# Side-chain replacements in a minibinder for ribonuclease P protein component 1

The target is archaeal ribonuclease P protein component 1.

Target sequence: MKRSPSNIKRHELIGLEAEVSESTNLDHEGIRGEVIDETKKTINISGKIIPKEDCNFIFTLPEHKVKINGNIINSSPEERIKN

Starting binder sequence: SFTITITPNGEKTTITEDDIKYDKKTDTYTFVIDIPGFRRTITFRDVSELNMKMFQAGMEIMEALKDPDAKLIIKIPDGNGNGIDEMEFEPLNQ

Co-folded model of the target and the binder:
Amino acid sequence: MKRSPSNIKRHELIGLEAEVSESTNLDHEGIRGEVIDETKKTINISGKIIPKEDCNFIFTLPEHKVKINGNIINSSPEERIKN
Amino acid sequence: SFTITITPNGEKTTITEDDIKYDKKTDTYTFVIDIPGFRRTITFRDVSELNMKMFQAGMEIMEALKDPDAKLIIKIPDGNGNGIDEMEFEPLNQ
């Protein structure tokens, strides 16, 4: 997987600042940090493994924030990069 | 039964099943987002791909608006027929 940095960033959550804004598991609410890894069903925020389902996330992009239901991103990074 | 809505600064645009074209040869679905200042053709094979393409489109729409007070809401069917998944974009300086 050798791609240009700009191509990787188009569909990749890794490297973004993220916050769990709402969760059915209160232990997860308020966790924030850099996304360092992602699987189909989880996001690793600064070493904490957070399930995507039942969570809302706030991602910080260069010029805006997005609050997004975790079910929308409930797919692997490889599935999102595919044509 | 599927409805996608795109609401930049409160101005709602709706995409329904009638707006989506199916290509039997490629087994893909296609529609066009056509709002002031932004036009994109979206092609997808399943809900997971639609979700990520709408996330990308939302980021591009926010850049095209060039408005420090912009707010964009995108609503997508959740794929299970039970509800609506939502994305809300706003500028950092809010």
């Amino acid at each position: 997987m050798k791609r240009s940095p700009s191509n990787i960033k188009r569909h990749e959550l890794i490297g973004l600042e993220a916050e769990v804004s709402e969760s059915t598991n209160l232990d997860h609410e308020g966790i924030r940090g850099e996304v360092i890894d992602e699987t189909k069903k989880t996001i690793n925020i600064s070493g904490k493994i957070i399930p995507k389902e039942d969570c809302n996330f706030i991602f910080t992009l260069p010029e805006h924030k997005v609050k997004i239901n975790g079910n929308i991103i409930n797919s692997s990074p490889e599935e999102r990069i595919k044509n | 039964s599927f409805t996608i809505t795109i609401t930049p600064n409160g101005e709602k645009t709706t995409i329904t099943e009638d707006d989506i074209k199916y290509d039997k040869k490629t087994d893909t679905y296609t529609f066009v987002i056509d709002i002031p200042g932004f036009r994109r053709t979206i092609t997808f094979r399943d809900v997971s791909e639609l979700n990520m393409k709408m996330f990308q489109a939302g980021m591009e729409i926010m850049e095209a608006l060039k408005d420090p007070d912009a707010k964009l809401i995108i609503k997508i069917p959740d794929g299970n027929g039970n509800g609506i998944d939502e994305m809300e974009f706003e500028p950092l300086n809010q």

All structures and binding outcomes here are computed predictions, and none has been measured.

## M52A+E88N

What happens when the binder's helical Met52 shrinks to alanine and its strand residue Glu88 becomes asparagine?

Result: A predicted gain. Ala52 rests against target Arg80, where methionine had no lasting contact, so a small side chain may let the helix settle closer. Asn88 keeps the backbone hydrogen bond to target Lys67. This variant becomes the incumbent, the best design so far and the basis of each variant until one surpasses it.

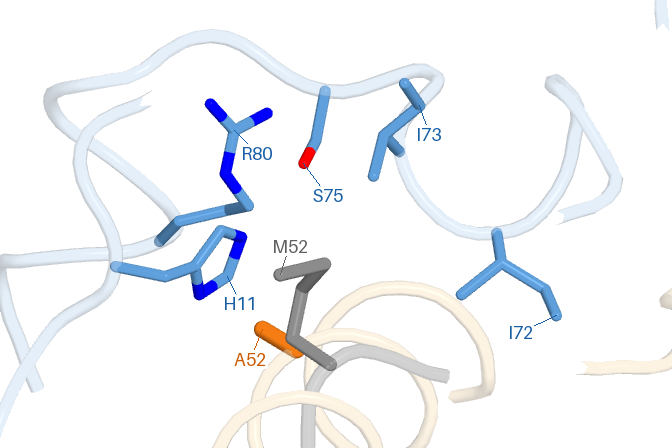
M52A near target Ile73 and Arg80, with the old side chain gray, the new one orange and target residues blue. Dashes in these pictures mark polar contacts in a single prediction; the description keeps to bonds found in a majority of the models.

## F55Y+D85T

Can the binder take a hydroxyl on helical Phe55 and a threonine at strand residue Asp85?

Result: A large predicted loss. In the incumbent, Phe55 touches target His11, Leu13, Ile68 and Ile73, while Asp85 meets target Asn69 and Ile72. The variant cannot be placed reliably, leaving the cause open.

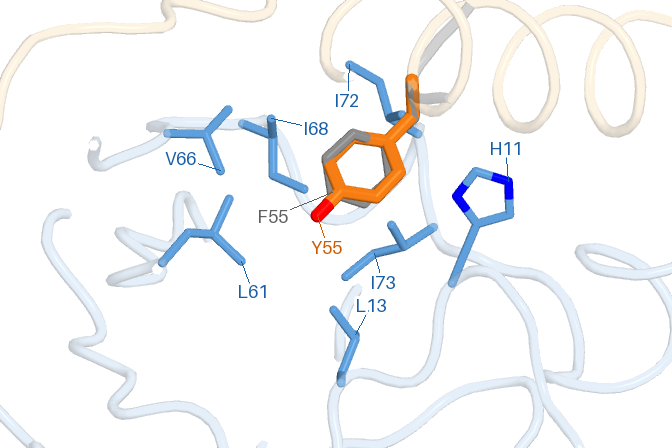
F55Y beside target His11, Leu13, Ile68 and Ile73.

## F55Y+Q56E

What if that tyrosine comes instead with glutamate at the neighboring Gln56?

Result: No predicted change, so the incumbent stays. Tyr55 lies against target Ile68 and Arg80, and position 56 switches from target Arg10 to His11. Binder Glu63 gains a salt bridge to target Arg10. Tyrosine is tolerated here, which casts suspicion on D85T in the previous variant.

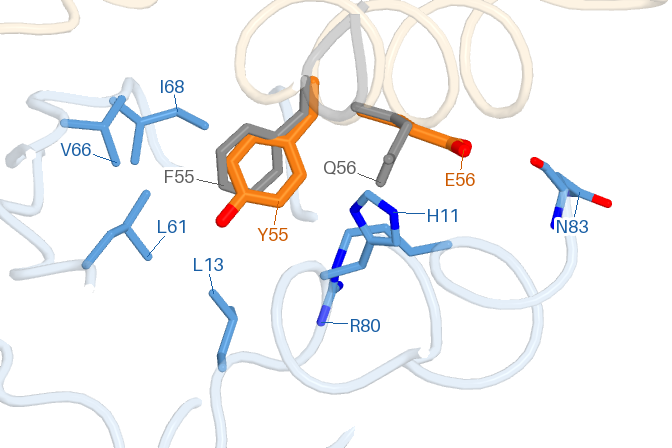
F55Y+Q56E with target His11, Ile68 and Arg80.

## A52Y+E60A

How does the binder's helix fare with a ring at Ala52 and with Glu60 trimmed to alanine?

Result: The variant is much less likely to bind, by the model. Tyr52 still meets target Arg80, and position 60 has no stable partner either way. However, binder Met59 leaves target His11, and binder Asp85 and Glu86 lose their contacts with target Asn69. The bulky ring may disturb how the binder sits.

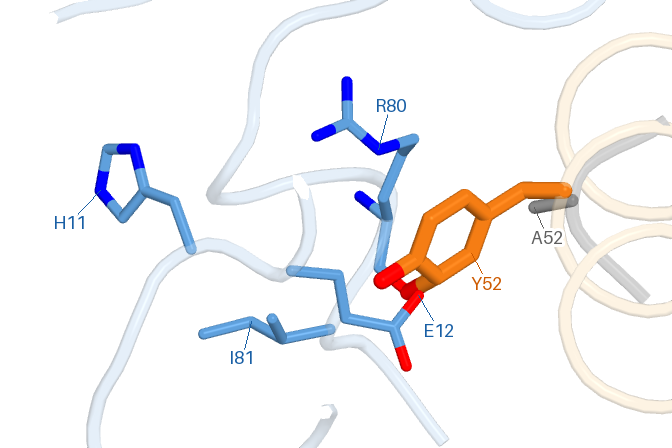
A52Y near target His11 and Arg80.

## M59N+M87D+L92W

What follows when the binder's helical Met59 and strand residue Met87 turn polar, and loop residue Leu92 becomes tryptophan?

Result: A large predicted loss, with no dependable bound structure. Met59 had touched target His11, Met87 target Ile68 and Ile72, and Leu92 target Glu63 and His64. Burying aspartate against two isoleucines would plausibly be costly, though any of the three replacements could contribute.

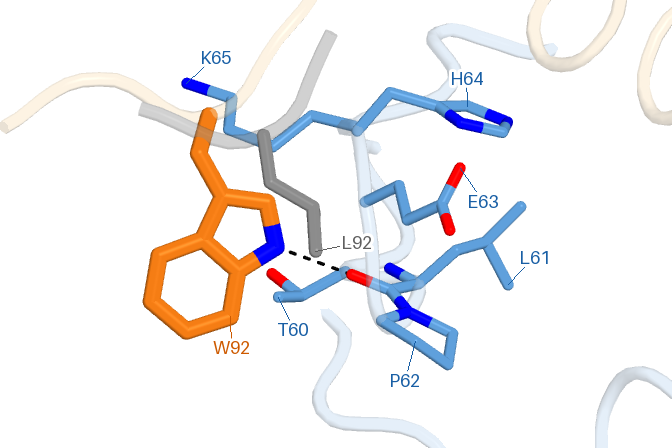
L92W beside target Glu63, His64 and Lys65.

## N51I+A52V+F55E

Does the binder's helix accept branched side chains at Asn51 and Ala52, plus an acid at Phe55?

Result: By the model, binding is far less likely. The original residues meet target Ile72, Arg80 and the patch around Ile68, respectively. No trustworthy complex emerges, but glutamate seems a poor substitute for a ring on that largely nonpolar patch.

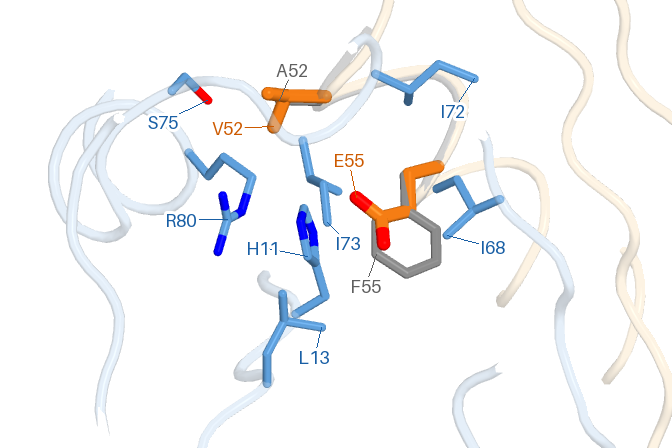
F55E and A52V laid onto the incumbent's pose, near target Ile68, Ile73 and Arg80.

## E49Q+P91E

What comes of neutralizing the binder's helical Glu49 while making strand residue Pro91 acidic?

Result: A large predicted loss, and the binder's placement becomes uncertain. Glu49 only grazes target Asn83, as Pro91 does target His64 and Lys65. Such light contacts do not explain the outcome.

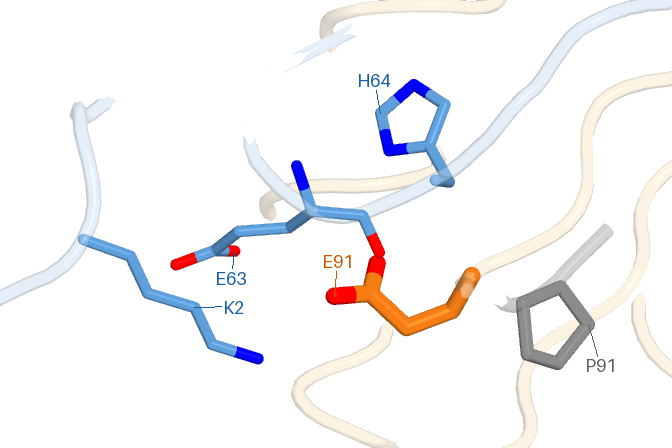
P91E laid onto the incumbent's pose, near target Lys2, Glu63 and His64.

## M59K+L92A

Can the binder carry a positive charge at Met59 and a shorter side chain at Leu92?

Result: The model makes binding much less likely and finds no convincing arrangement. Lysine puts a charge where methionine met target His11, while alanine offers less surface to target Glu63 and His64. Either could be responsible.

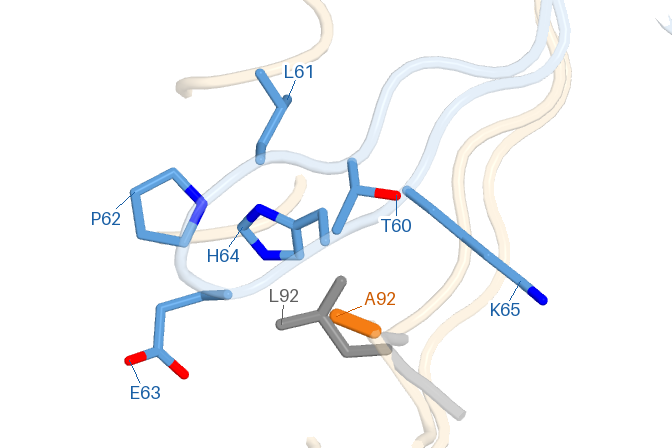
L92A beside target Glu63 and His64.

## V47A+E63K+D85Q

What if the binder's helix has Val47 shortened and the charge of Glu63 reversed, while its strand takes glutamine at Asp85?

Result: The predicted loss is large. Positions 47 and 63 lack steady partners before and after. Gln85 retains target Ile72 but gives up Asn69, and binder Met59 parts from target His11. Reduced packing may account for some of the loss.

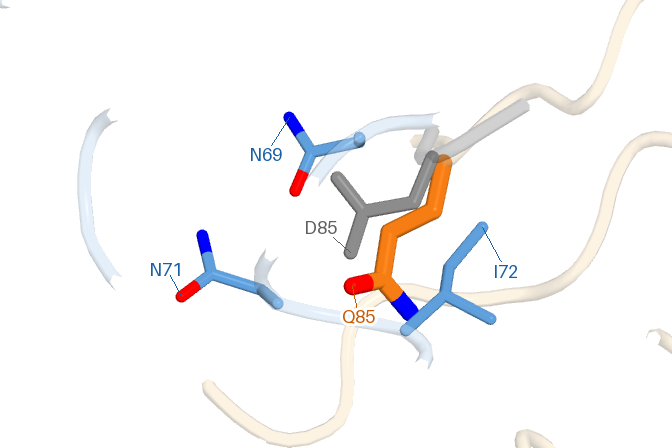
D85Q with target Asn69, Asn71 and Ile72.

## T7D+Q56A

How do aspartate at Thr7, in the binder's first strand, and alanine at helical Gln56 compare with the incumbent?

Result: A predicted loss. Neither residue at position 7 engages the target steadily. Ala56 touches target His11, whereas glutamine reached Arg10. Losing that reach may matter, as may aspartate's poor fit to strands.

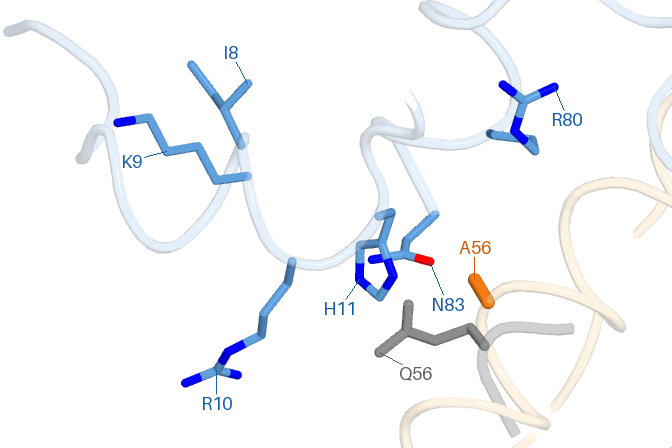
Q56A near target Arg10 and His11.

## E63R+E86A

What happens when two binder acids go, helical Glu63 to arginine and strand residue Glu86 to alanine?

Result: This variant is less likely to bind, by the model. Arg63 finds no regular partner, and position 86 loses its backbone hydrogen bond to target Asn69. The binder shifts, gaining a bond from its Asn51 to the backbone of target Ile72 but losing packing against target His11, Asn69 and Ile73. Alanine has the same backbone groups as glutamate, so the broken bond is probably an indirect effect.

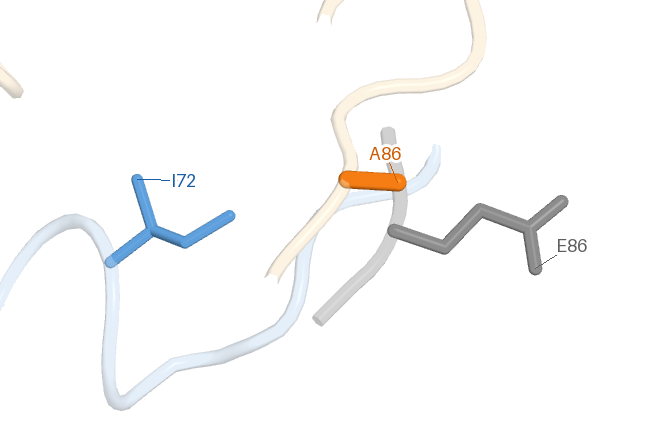
E86A with target Ile72.

## Q56N+D85L+E90S

How does the binder respond to a shorter amide at helical Gln56, with leucine at Asp85 and serine at Glu90 along the strand?

Result: A predicted gain, and all three replacements enter the incumbent. Position 56 leaves target Arg10 to lie against His11 and hydrogen-bond to the backbone of target Arg80. Leu85 adds target Asn71 to Asn69 and Ile72, and its hydrocarbon plausibly suits the isoleucine better than an acid does. Ser90 stops packing against target Lys65 but keeps their backbone bond.

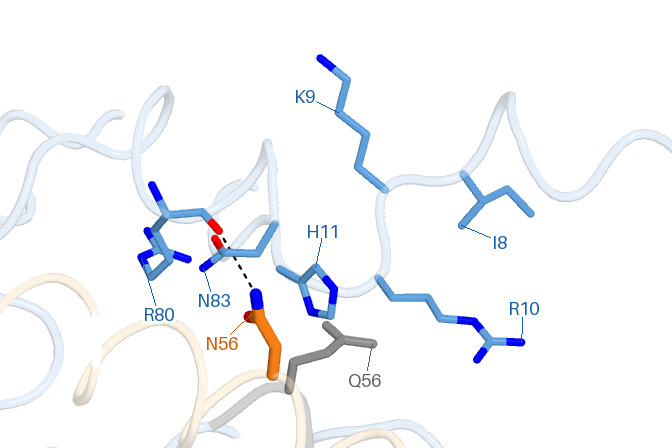
Q56N among target Arg10, His11 and Arg80.

## F55L+L92Y

What if the binder gives up a ring at helical Phe55 and acquires one at loop residue Leu92?

Result: Binding becomes far less likely, by the model, which yields no reliable complex. Leucine may underfill the space Phe55 occupies among target Leu13, Ile68, Ile73 and Arg80. Tyrosine may crowd target Glu63 and His64, where Leu92 sits.

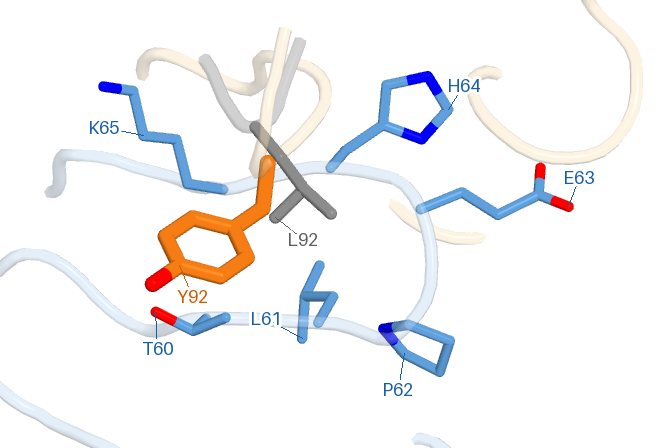
L92Y laid onto the incumbent's pose, beside target Glu63 and His64.

## N56A+L85K

Can alanine stand in for the binder's Asn56, and lysine for its Leu85?

Result: A large predicted loss. Ala56 loses both target His11 and the bond to Arg80, which a methyl group cannot make. Lys85 keeps only target Ile72, an unlikely partner for a charge. Binder Phe55 also trades target Arg80 for Val66.

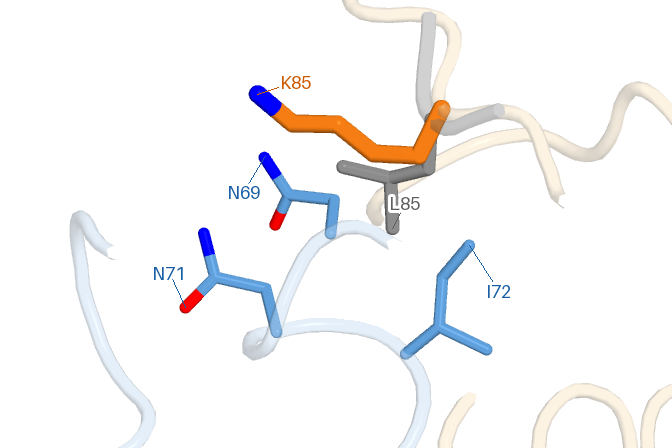
L85K near target Asn69, Asn71 and Ile72.

## M62L+I76F

What do two nonpolar exchanges do, leucine for the binder's helical Met62 and phenylalanine for strand residue Ile76?

Result: The variant is more likely to bind, by the model, and becomes the incumbent. Leu62 still meets target His64, and Phe76 target Ile72. Elsewhere, binder Ala52 and Asn56 gain contacts with target Asn83, and binder Pro68 reaches target Glu63. The pair may improve the overall fit, though their contributions cannot be separated.

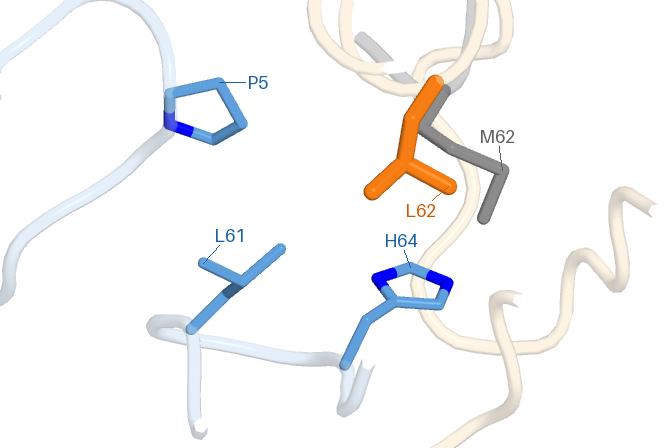
M62L with target Pro5, Leu61 and His64.

## F55V+A70Q

How does valine serve at the binder's Phe55, alongside glutamine at loop residue Ala70?

Result: A predicted loss. Phenylalanine spanned target Ile68, Ile72, Ile73 and Arg80, while valine merely brushes Ile72. Binder Asn51, Lys53 and Asn56 each lose a contact too. Gln70 preserves the backbone bond to target His64, making the missing ring the likelier cause.

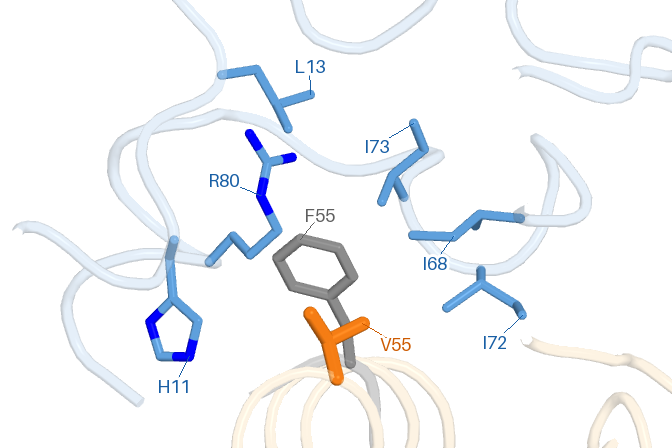
F55V among target Ile68, Ile72, Ile73 and Arg80.

## F76H+L85F

What follows when the binder's strands carry a polar ring at Phe76 and a nonpolar ring at Leu85?

Result: By the model, this pair makes binding less likely. His76 hardly reaches target Ile72, against which phenylalanine packed. Phe85 touches target Asn71 as well as Asn69 and Ile72, but that extra contact apparently does not compensate.

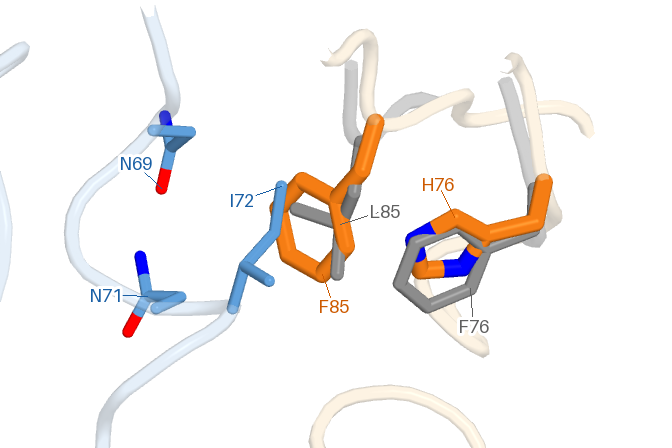
F76H+L85F beside target Asn69, Asn71 and Ile72.

## D78N+L92I

What about two binder loop replacements, turning Asp78 into its amide and Leu92 into its isomer?

Result: Predicted binding is essentially unchanged, and the incumbent stays. Position 78 skims target Asn71 either way. Ile92 loses target Lys65 but keeps the backbone bond to target Glu63 and the packing against Glu63 and His64, which seems sufficient.

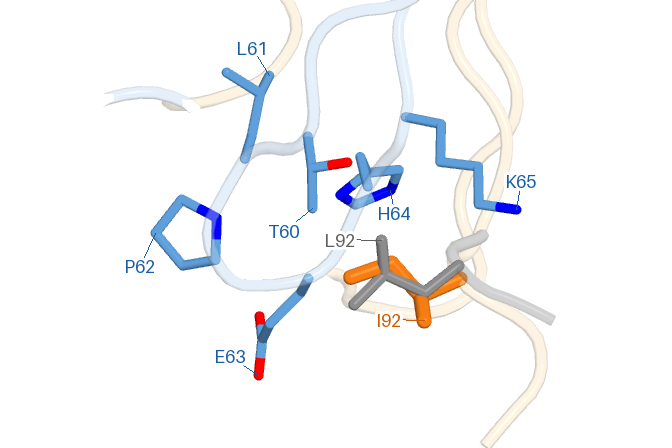
L92I near target Glu63, His64 and Lys65.

## The design with M52A+Q56N+M62L+I76F+D85L+E88N+S90 retained from E90S

The best design is the incumbent established by M62L+I76F. By the model, it is far more likely to bind than the starting binder, and its interface is predicted with confidence.

Final binder sequence: SFTITITPNGEKTTITEDDIKYDKKTDTYTFVIDIPGFRRTITFRDVSELNAKMFNAGMEILEALKDPDAKLIIKFPDGNGNGILEMNFSPLNQ

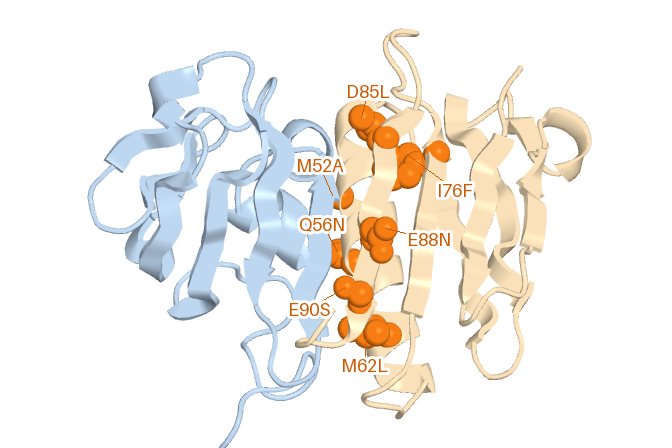
The whole final complex, with the target pale blue, the binder pale orange and side chains that differ from the start as orange spheres.

## What the predictions favor

The predictions favor a binder strand paired with the target's strand, through backbone bonds from binder positions 86, 88, 90 and 92 to target Asn69, Lys67, Lys65 and Glu63. Nonpolar side chains accompany this pairing: binder Phe76, Leu85 and Met87 gather around target Ile72, and binder Phe89 covers target Leu61 and Val66. Leucine or isoleucine suits binder position 92.

On the binder's helix, they favor a small residue at 52 against target Arg80 and an aromatic ring at 55 over target Ile68. Asparagine at 56 bonds to the target's backbone, and leucine at 62 meets target His64.

Because replacements always came in groups, the warnings are inferences. The predictions argue against bulk at binder position 52, removing the ring at 55, alanine at 56, polar replacements at 59, 76, 85 or 87, and either a large ring or alanine at 92.